The starting design is a 63-residue minibinder that lies along a strand of its target, a bacterial protein containing a NifU C-terminal domain, of the NIF system for FeS cluster assembly.

Target sequence: MLTVTEGAIAKIVELIDKSPNPVQGLRISASSVSPLKVDYRMAFISEGQEDDVDEVLPYEGFSVYVDPGSQTYVEEATVDYVEGLMGAGFKIERPRSLPEGVDGDLVTRVQSVLDERINPSVAGHGGSVSLIDLRDKTVFLKLEGGCQGCGMADVTLKQGIEVMIKESVPEIEEIYDVTDHADGKNPYYQSSV

Starting design: PPKSYALEIEAYNTPDGDYDFWFVKLYRNDDDGDEREEVWIYPFESAEEAEEAADRARRRYGR

Predicted complex (target, then binder):
Amino acid sequence: MLTVTEGAIAKIVELIDKSPNPVQGLRISASSVSPLKVDYRMAFISEGQEDDVDEVLPYEGFSVYVDPGSQTYVEEATVDYVEGLMGAGFKIERPRSLPEGVDGDLVTRVQSVLDERINPSVAGHGGSVSLIDLRDKTVFLKLEGGCQGCGMADVTLKQGIEVMIKESVPEIEEIYDVTDHADGKNPYYQSSV
Amino acid sequence: PPKSYALEIEAYNTPDGDYDFWFVKLYRNDDDGDEREEVWIYPFESAEEAEEAADRARRRYGR
Repeated sequence: MLTVTEGAIAKIVELIDKSPNPVQGLRISASSVSPLKVDYRMAFISEGQEDDVDEVLPYEGFSVYVDPGSQTYVEEATVDYVEGLMGAGFKIERPRSLPEGVDGDLVTRVQSVLDERINPSVAGHGGSVSLIDLRDKTVFLKLEGGCQGCGMADVTLKQGIEVMIKESVPEIEEIYDVTDHADGKNPYYQSSV
Repeated sequence: PPKSYALEIEAYNTPDGDYDFWFVKLYRNDDDGDEREEVWIYPFESAEEAEEAADRARRRYGR
């Protein structure tokens, strides 16, 4: 369940009271570019901006509205109001959950290879590569942009990415592309339930 | 290795399209790769205040 600390509640109420317009509630939304990165957003909403499918979470002095797509990322999140990098501000965080056999060192090293070598190389061709997941020494990547429409470029690009990752992070055993291809396969989805 | 932060300035709409508050949002990129990123959201009452804070944050934490 979403936790909003007493300090955060007090600050949200303060902001609502300062608003020149009536506030229906606070929307907290979250989206994931990858399983390792969640982007959060806070926005005040007015009457009529709520959706019938929203989850409504009551707090003292306001309600939080969460769209269905955000529920997974908001469920265990904590919103606090604390001193931070630029003075007092809202801090939103969620507890990390890693599969057994994965540590942050591997994630950091793979992400560094993507950021420092792979993505600069593919950007010249209009492409990008995102780290979607890392489980049991298996890396799941999503390839986007100009490399999606060419089969030979896709094969050569995948082989090059594999070499770069395994050279820098030899612990990695397998690398899968989870981009939805024309053949409809998705490595994340295992039909053998 | 030093941590890095992505910086984003967001304006929040009111029902009539006026902005109540201006927010500076920072995402902590964990260069060690251990954790999901923290998201920090700082409210300001004016665009000028938000922009000044964003400039300070870029100089202190930006890459």

The binder's third strand pairs with the target through backbone hydrogen bonds, V39 to target I92 and I41 to target F90. Binder V24, L26, Y42, A57 and Y61 gather around target L85 and M86, while binder E10, K25 and E38 form salt bridges with target R41, D39 and K91, respectively.

Every structure and outcome here is a computer prediction, with no lab measurement behind it. Each round edits the baseline, the best design up to that point.

## Round 1: Y12Q

With Y12Q, predicted binding stays about where it was. The tyrosine, on the binder's first strand, lies against target M42 and A43 and hydrogen-bonds to the M42 backbone. Glutamine gives that up and only grazes target R41. New contacts elsewhere, such as binder Y27 against target K37, may compensate. The baseline keeps Y12.

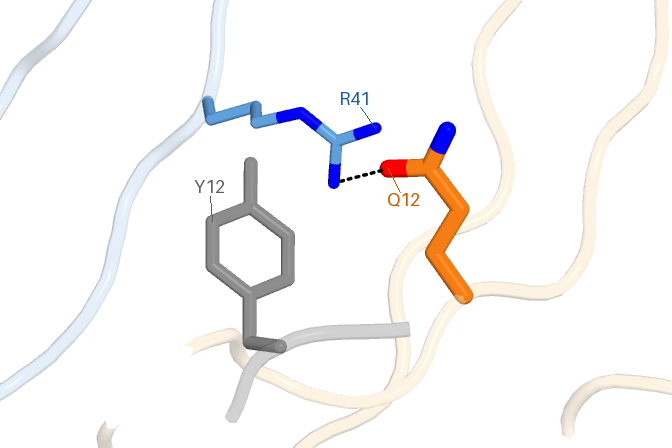
Y12Q beside target R41, with the old side chain gray, the new one orange and target residues blue. Only one of the repeated predictions is pictured each time, with dashes for its possible hydrogen bonds; the text goes by what most predictions agree on, which may be fewer bonds.

## Round 2: E10Y, Y12R, E35F, P43D

Computed for E10Y, Y12R, E35F and P43D together: weaker binding. The variant cannot be placed reliably, so only the old contacts offer clues. Binder E10 pairs with target R41, Y12 covers target M42 and A43, and E35 rests against target R96. P43D puts a charge where proline meets the hydrophobic target residues L15 and F90. That is a plausible cost, but no edit can be singled out, and none is kept.

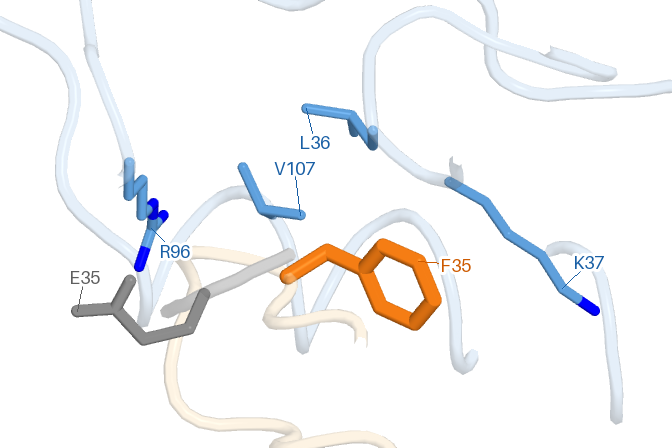
E35F overlaid on the baseline pose, with target L36, K37, R96 and V107.

## Round 3: E10Q, D20E, F21W, D31H

The predicted binding call for E10Q, D20E, F21W and D31H is essentially no change. Binder Q10 loses the salt bridge to target R41, and E20 loses the hydrogen bond to target S19. In exchange, the larger W21 adds target K18 to its neighbors L15 and F44, and H31 reaches target L36, T108 and Q111. Gains and losses may cancel, and the baseline stands.

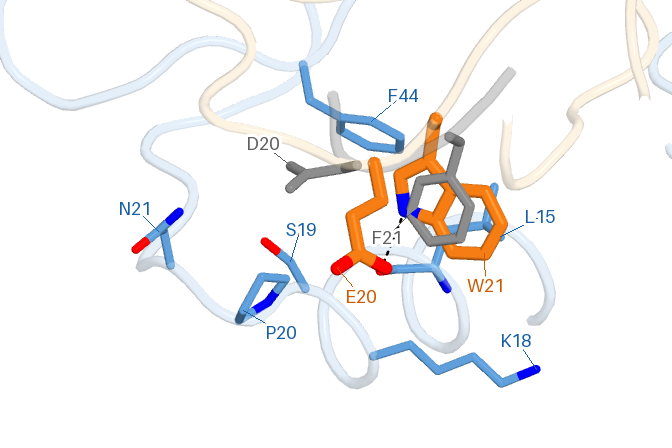
F21W and D20E near target L15, K18, S19, P20 and F44.

## Round 4: D20K, E37F, E38W, Y42F

My read on the prediction for D20K, E37F, E38W and Y42F is a loss in affinity. There is no trustworthy pose to inspect. Binder E38W removes the charge that pairs with target K91, and Y42F removes the hydroxyl that likely bonds to the backbone of target L85 and M86. D20 also had a hydrogen bond, to target S19, while E37 made little contact. Lost polar pairing could explain the result, and the set is dropped.

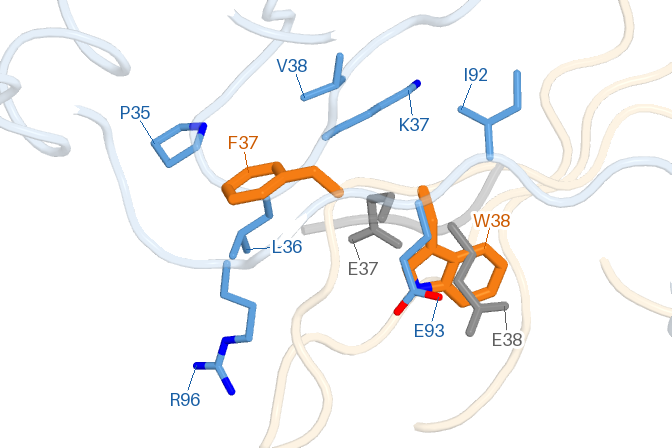
E37F and E38W near target L36, K37, V38, I92, E93 and R96.

## Round 5: L26I

With L26I, modelled binding holds roughly steady. On the binder's second strand, leucine touches target M86, and isoleucine touches both L85 and M86. Elsewhere, binder E45 loses its salt bridge to target K18. This hydrophobic spot seems to accept either shape, and L26 stays.

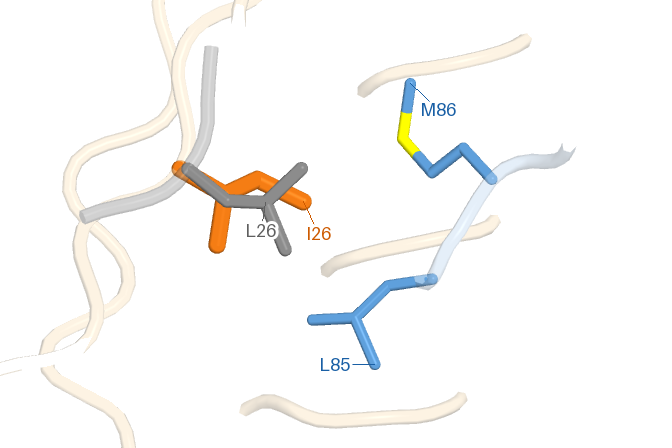
L26I beside target L85 and M86.

## Round 6: E35G, E38I, A53G, R60M

Computed for E35G, E38I, A53G and R60M: weaker binding, with no dependable placement. E38I again removes the binder's partner for target K91, and E35G strips the side chain next to target R96. The helix residues A53 and R60 have little or no target contact, though glycine could loosen that helix. The cause is unresolved, and the baseline is unchanged.

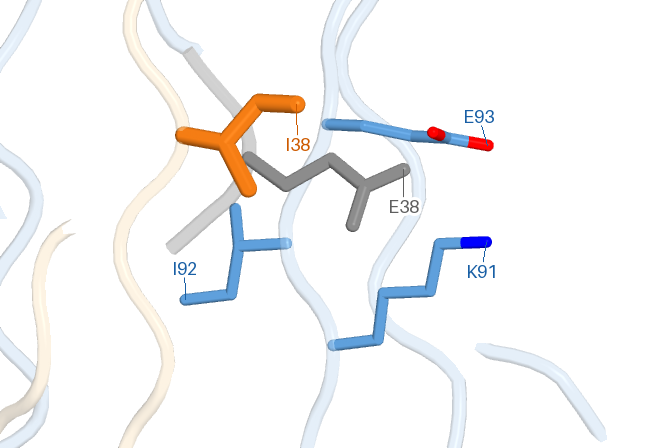
E38I overlaid on the baseline pose, with target K91, I92 and E93.

## Round 7: Y5L, E10L, P15I, I41T

The predicted call for Y5L, E10L, P15I and I41T is a large loss, and the pose is uncertain. Binder I41 sits in the paired strand against target M42, where a smaller, more polar threonine may fit poorly. E10L removes the salt bridge to target R41, while Y5L and P15I alter residues touching target L85 and S46. Any of them could contribute, and all are discarded.

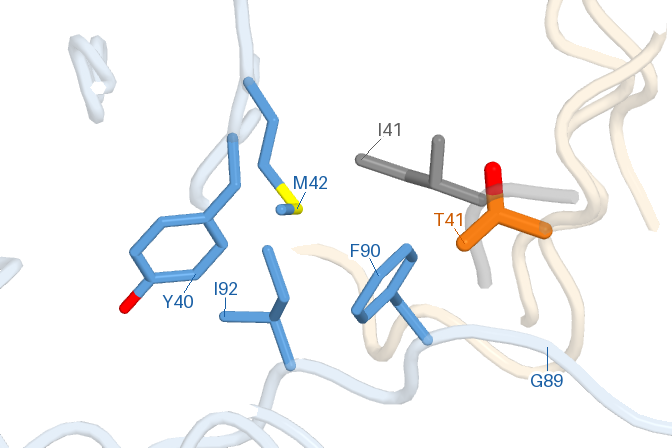
I41T overlaid on the baseline pose, with target Y40, M42, G89, F90 and I92.

## Round 8: E38Q

My read on E38Q is a large drop in predicted affinity. This edit alone leaves the binder without a convincing pose. Glutamine keeps glutamate's size but lacks its charge, so the salt bridge to target K91 probably matters more than any repulsion from nearby target E93. That also fits the losing sets with tryptophan and isoleucine here. E38 stays.

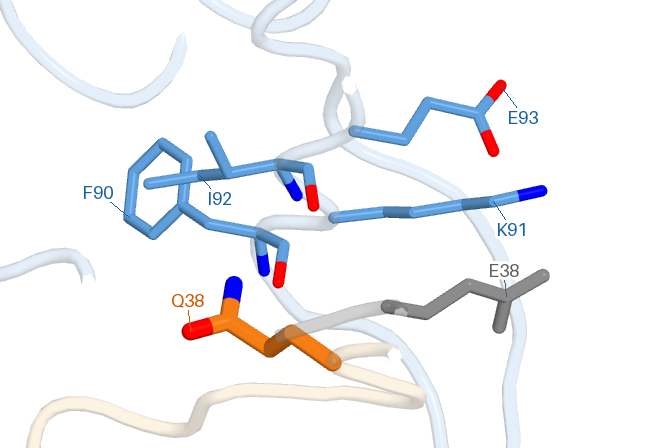
E38Q overlaid on the baseline pose, with target F90, K91, I92 and E93.

## Round 9: A6N

With A6N, predicted binding goes up. Neither side chain holds a stable contact with the target from this binder loop, so the effect looks indirect. The binder settles differently: L7 meets target L85, E8 pairs with target K37, and D16 hydrogen-bonds to target Q49. Binder E38 is no longer close to target E93, though K25 loses its bridge to target D39. A6N joins the baseline.

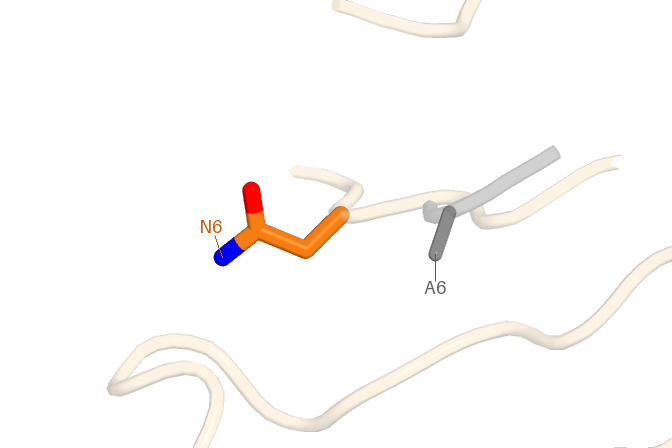
A6N, with no target residue near enough to be drawn.

## Round 10: D34W

Computed for D34W: weaker binding. The binder's loop aspartate rests against target Q111, whereas tryptophan only skims target L36 and R96. Farther off, binder D20 loses hydrogen bonds to target S19 and N21, and F23 leaves target F44. The big ring apparently finds no pocket to fill, so D34 remains.

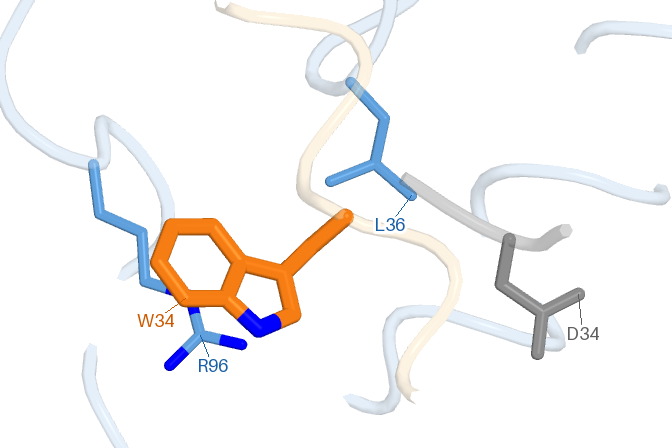
D34W near target L36 and R96.

## Round 11: D32L, E35P, R36Y, W40E

The predicted call for D32L, E35P, R36Y and W40E is a gain. The binder repositions, and L32 nestles against target L36, K37 and L131, where aspartate had hardly any contact. Binder P35 trades a salt bridge with target R96 for a backbone hydrogen bond to it. Y36 lies along target R94 and P95, whereas the arginine had engaged target L36, K37 and D39. E40 replaces tryptophan's contact with target G84 and K91 by a hydrogen bond to the target L85 backbone.

Added hydrophobic contact and backbone bonding may be the benefit, but credit belongs to the set. All four enter the baseline.

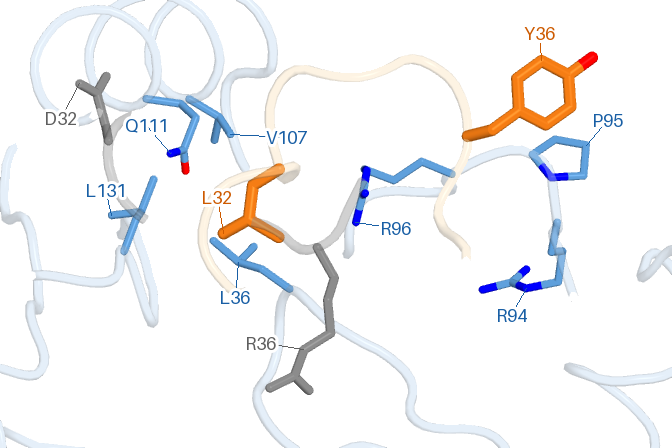
R36Y and D32L among target L36, R94, P95, R96 and L131.

## Round 12: D30A

My read on D30A is lower predicted affinity. The binder's aspartate only brushes target Q111 and D115, and alanine makes no lasting contact. Elsewhere, binder Y5 leaves target L85 and Y27 leaves target D39, although other contacts form. Such a faint direct contact explains little, so perhaps D30 helps shape its loop. It is retained.

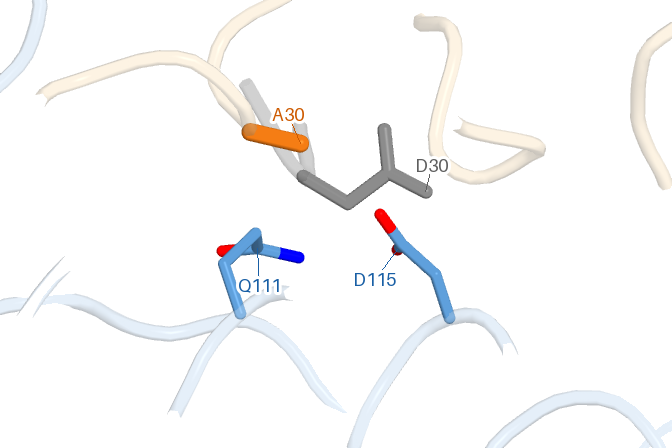
D30A near target Q111 and D115.

## Round 13: D20E, V24I, D30E, V39I

With D20E, V24I, D30E and V39I, modelled binding goes down. Both binder isoleucines preserve the valines' contacts, I24 with target M86 and I39 with target Y40 and I92. E20 loses a hydrogen bond to target N21, and E30 remains peripheral while neighboring D31 loses salt bridges to target K37 and R96. The longer loop acids are the likelier suspects, but this round cannot separate them. Nothing carries forward.

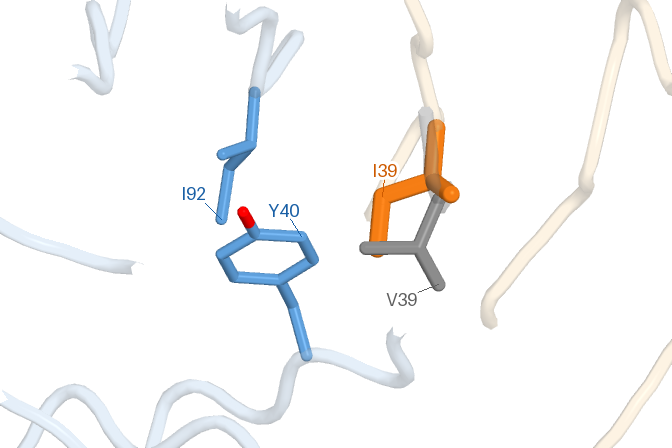
V39I beside target Y40 and I92.

## Round 14: N6T

Computed for N6T: weaker binding. In the current baseline, binder N6 hydrogen-bonds to the backbone of target V129. Threonine, shorter and branched, has no regular partner, and adjacent binder Y5 loses touch with target L85. Asparagine now comes out ahead of both alanine and threonine, possibly through its reach or its effect on loop shape. N6 stays.

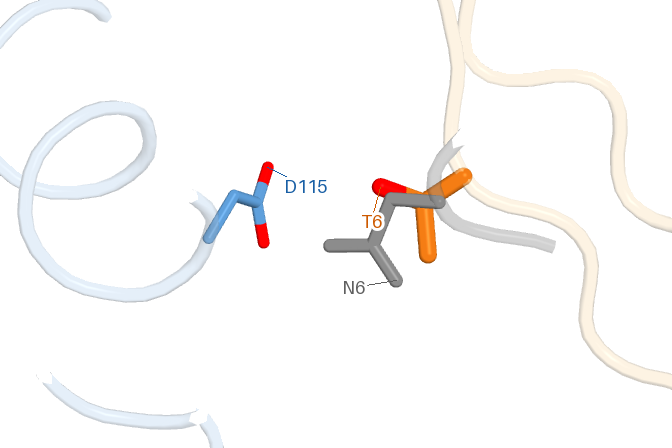
N6T near target D115.

## Round 15: D30E

The predicted call for D30E alone is a loss. Glutamate skims target Q111 and D115 just as aspartate does, but binder D31 loses its salt bridge to target K37 and its backbone hydrogen bond to target R96. With alanine also worse, I infer that the loop wants aspartate's particular geometry, and charge alone is insufficient. The baseline keeps D30.

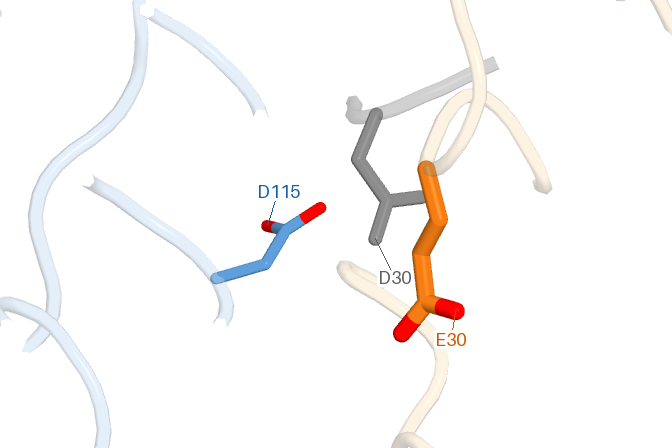
D30E near target D115.

## Round 16: D31R

My read on D31R is a gain in predicted affinity. The binder gives up salt bridges to target K37 and R96, keeping the backbone hydrogen bond to R96, so the local contacts do not explain the improvement. Elsewhere, binder N6 hydrogen-bonds to target D115 and E8 pairs with target K37, though that pairing also appears in losing variants. D31R is kept.

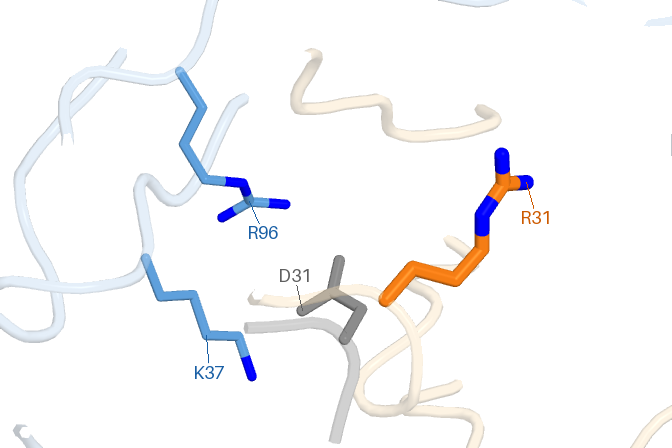
D31R beside target K37 and R96.

## What the predictions favor

The best design carries A6N, D31R, D32L, E35P, R36Y and W40E. Its modelled interface is confident, and its predicted binding is far better than the start's.

Final design: PPKSYNLEIEAYNTPDGDYDFWFVKLYRNDRLGDPYEEVEIYPFESAEEAEEAADRARRRYGR

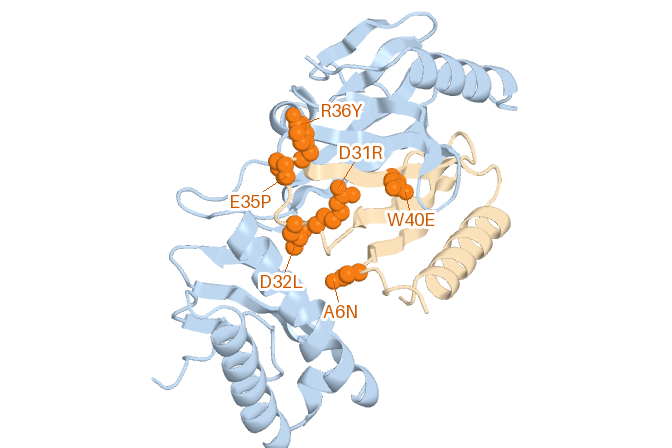
The final complex, with the target pale blue, the binder pale orange and side chains changed from the start as orange spheres.

The predictions favor a binder strand paired with target F90, I92 and R94, with hydrophobic V39 and I41 facing target Y40 and M42. Along that strand, the clearest requirement is an acid at binder position 38, opposite target K91. Target L85 and M86 take hydrophobic cover from binder L7, V24, L26 and A57, plus backbone hydrogen bonds from Y42 and Y61. Binder F21, F23 and P43 cover the nonpolar surface around target L15, F44 and F90.

At the edges, the models prefer binder N6 and D30, and the R31, L32, P35 and Y36 combination along target R94 to R96, with E40 by target L85. Binder positions 12 and 26 tolerate some change. Avoid neutralizing binder E38, shortening or lengthening D30, swapping N6 for threonine, or putting tryptophan at position 34.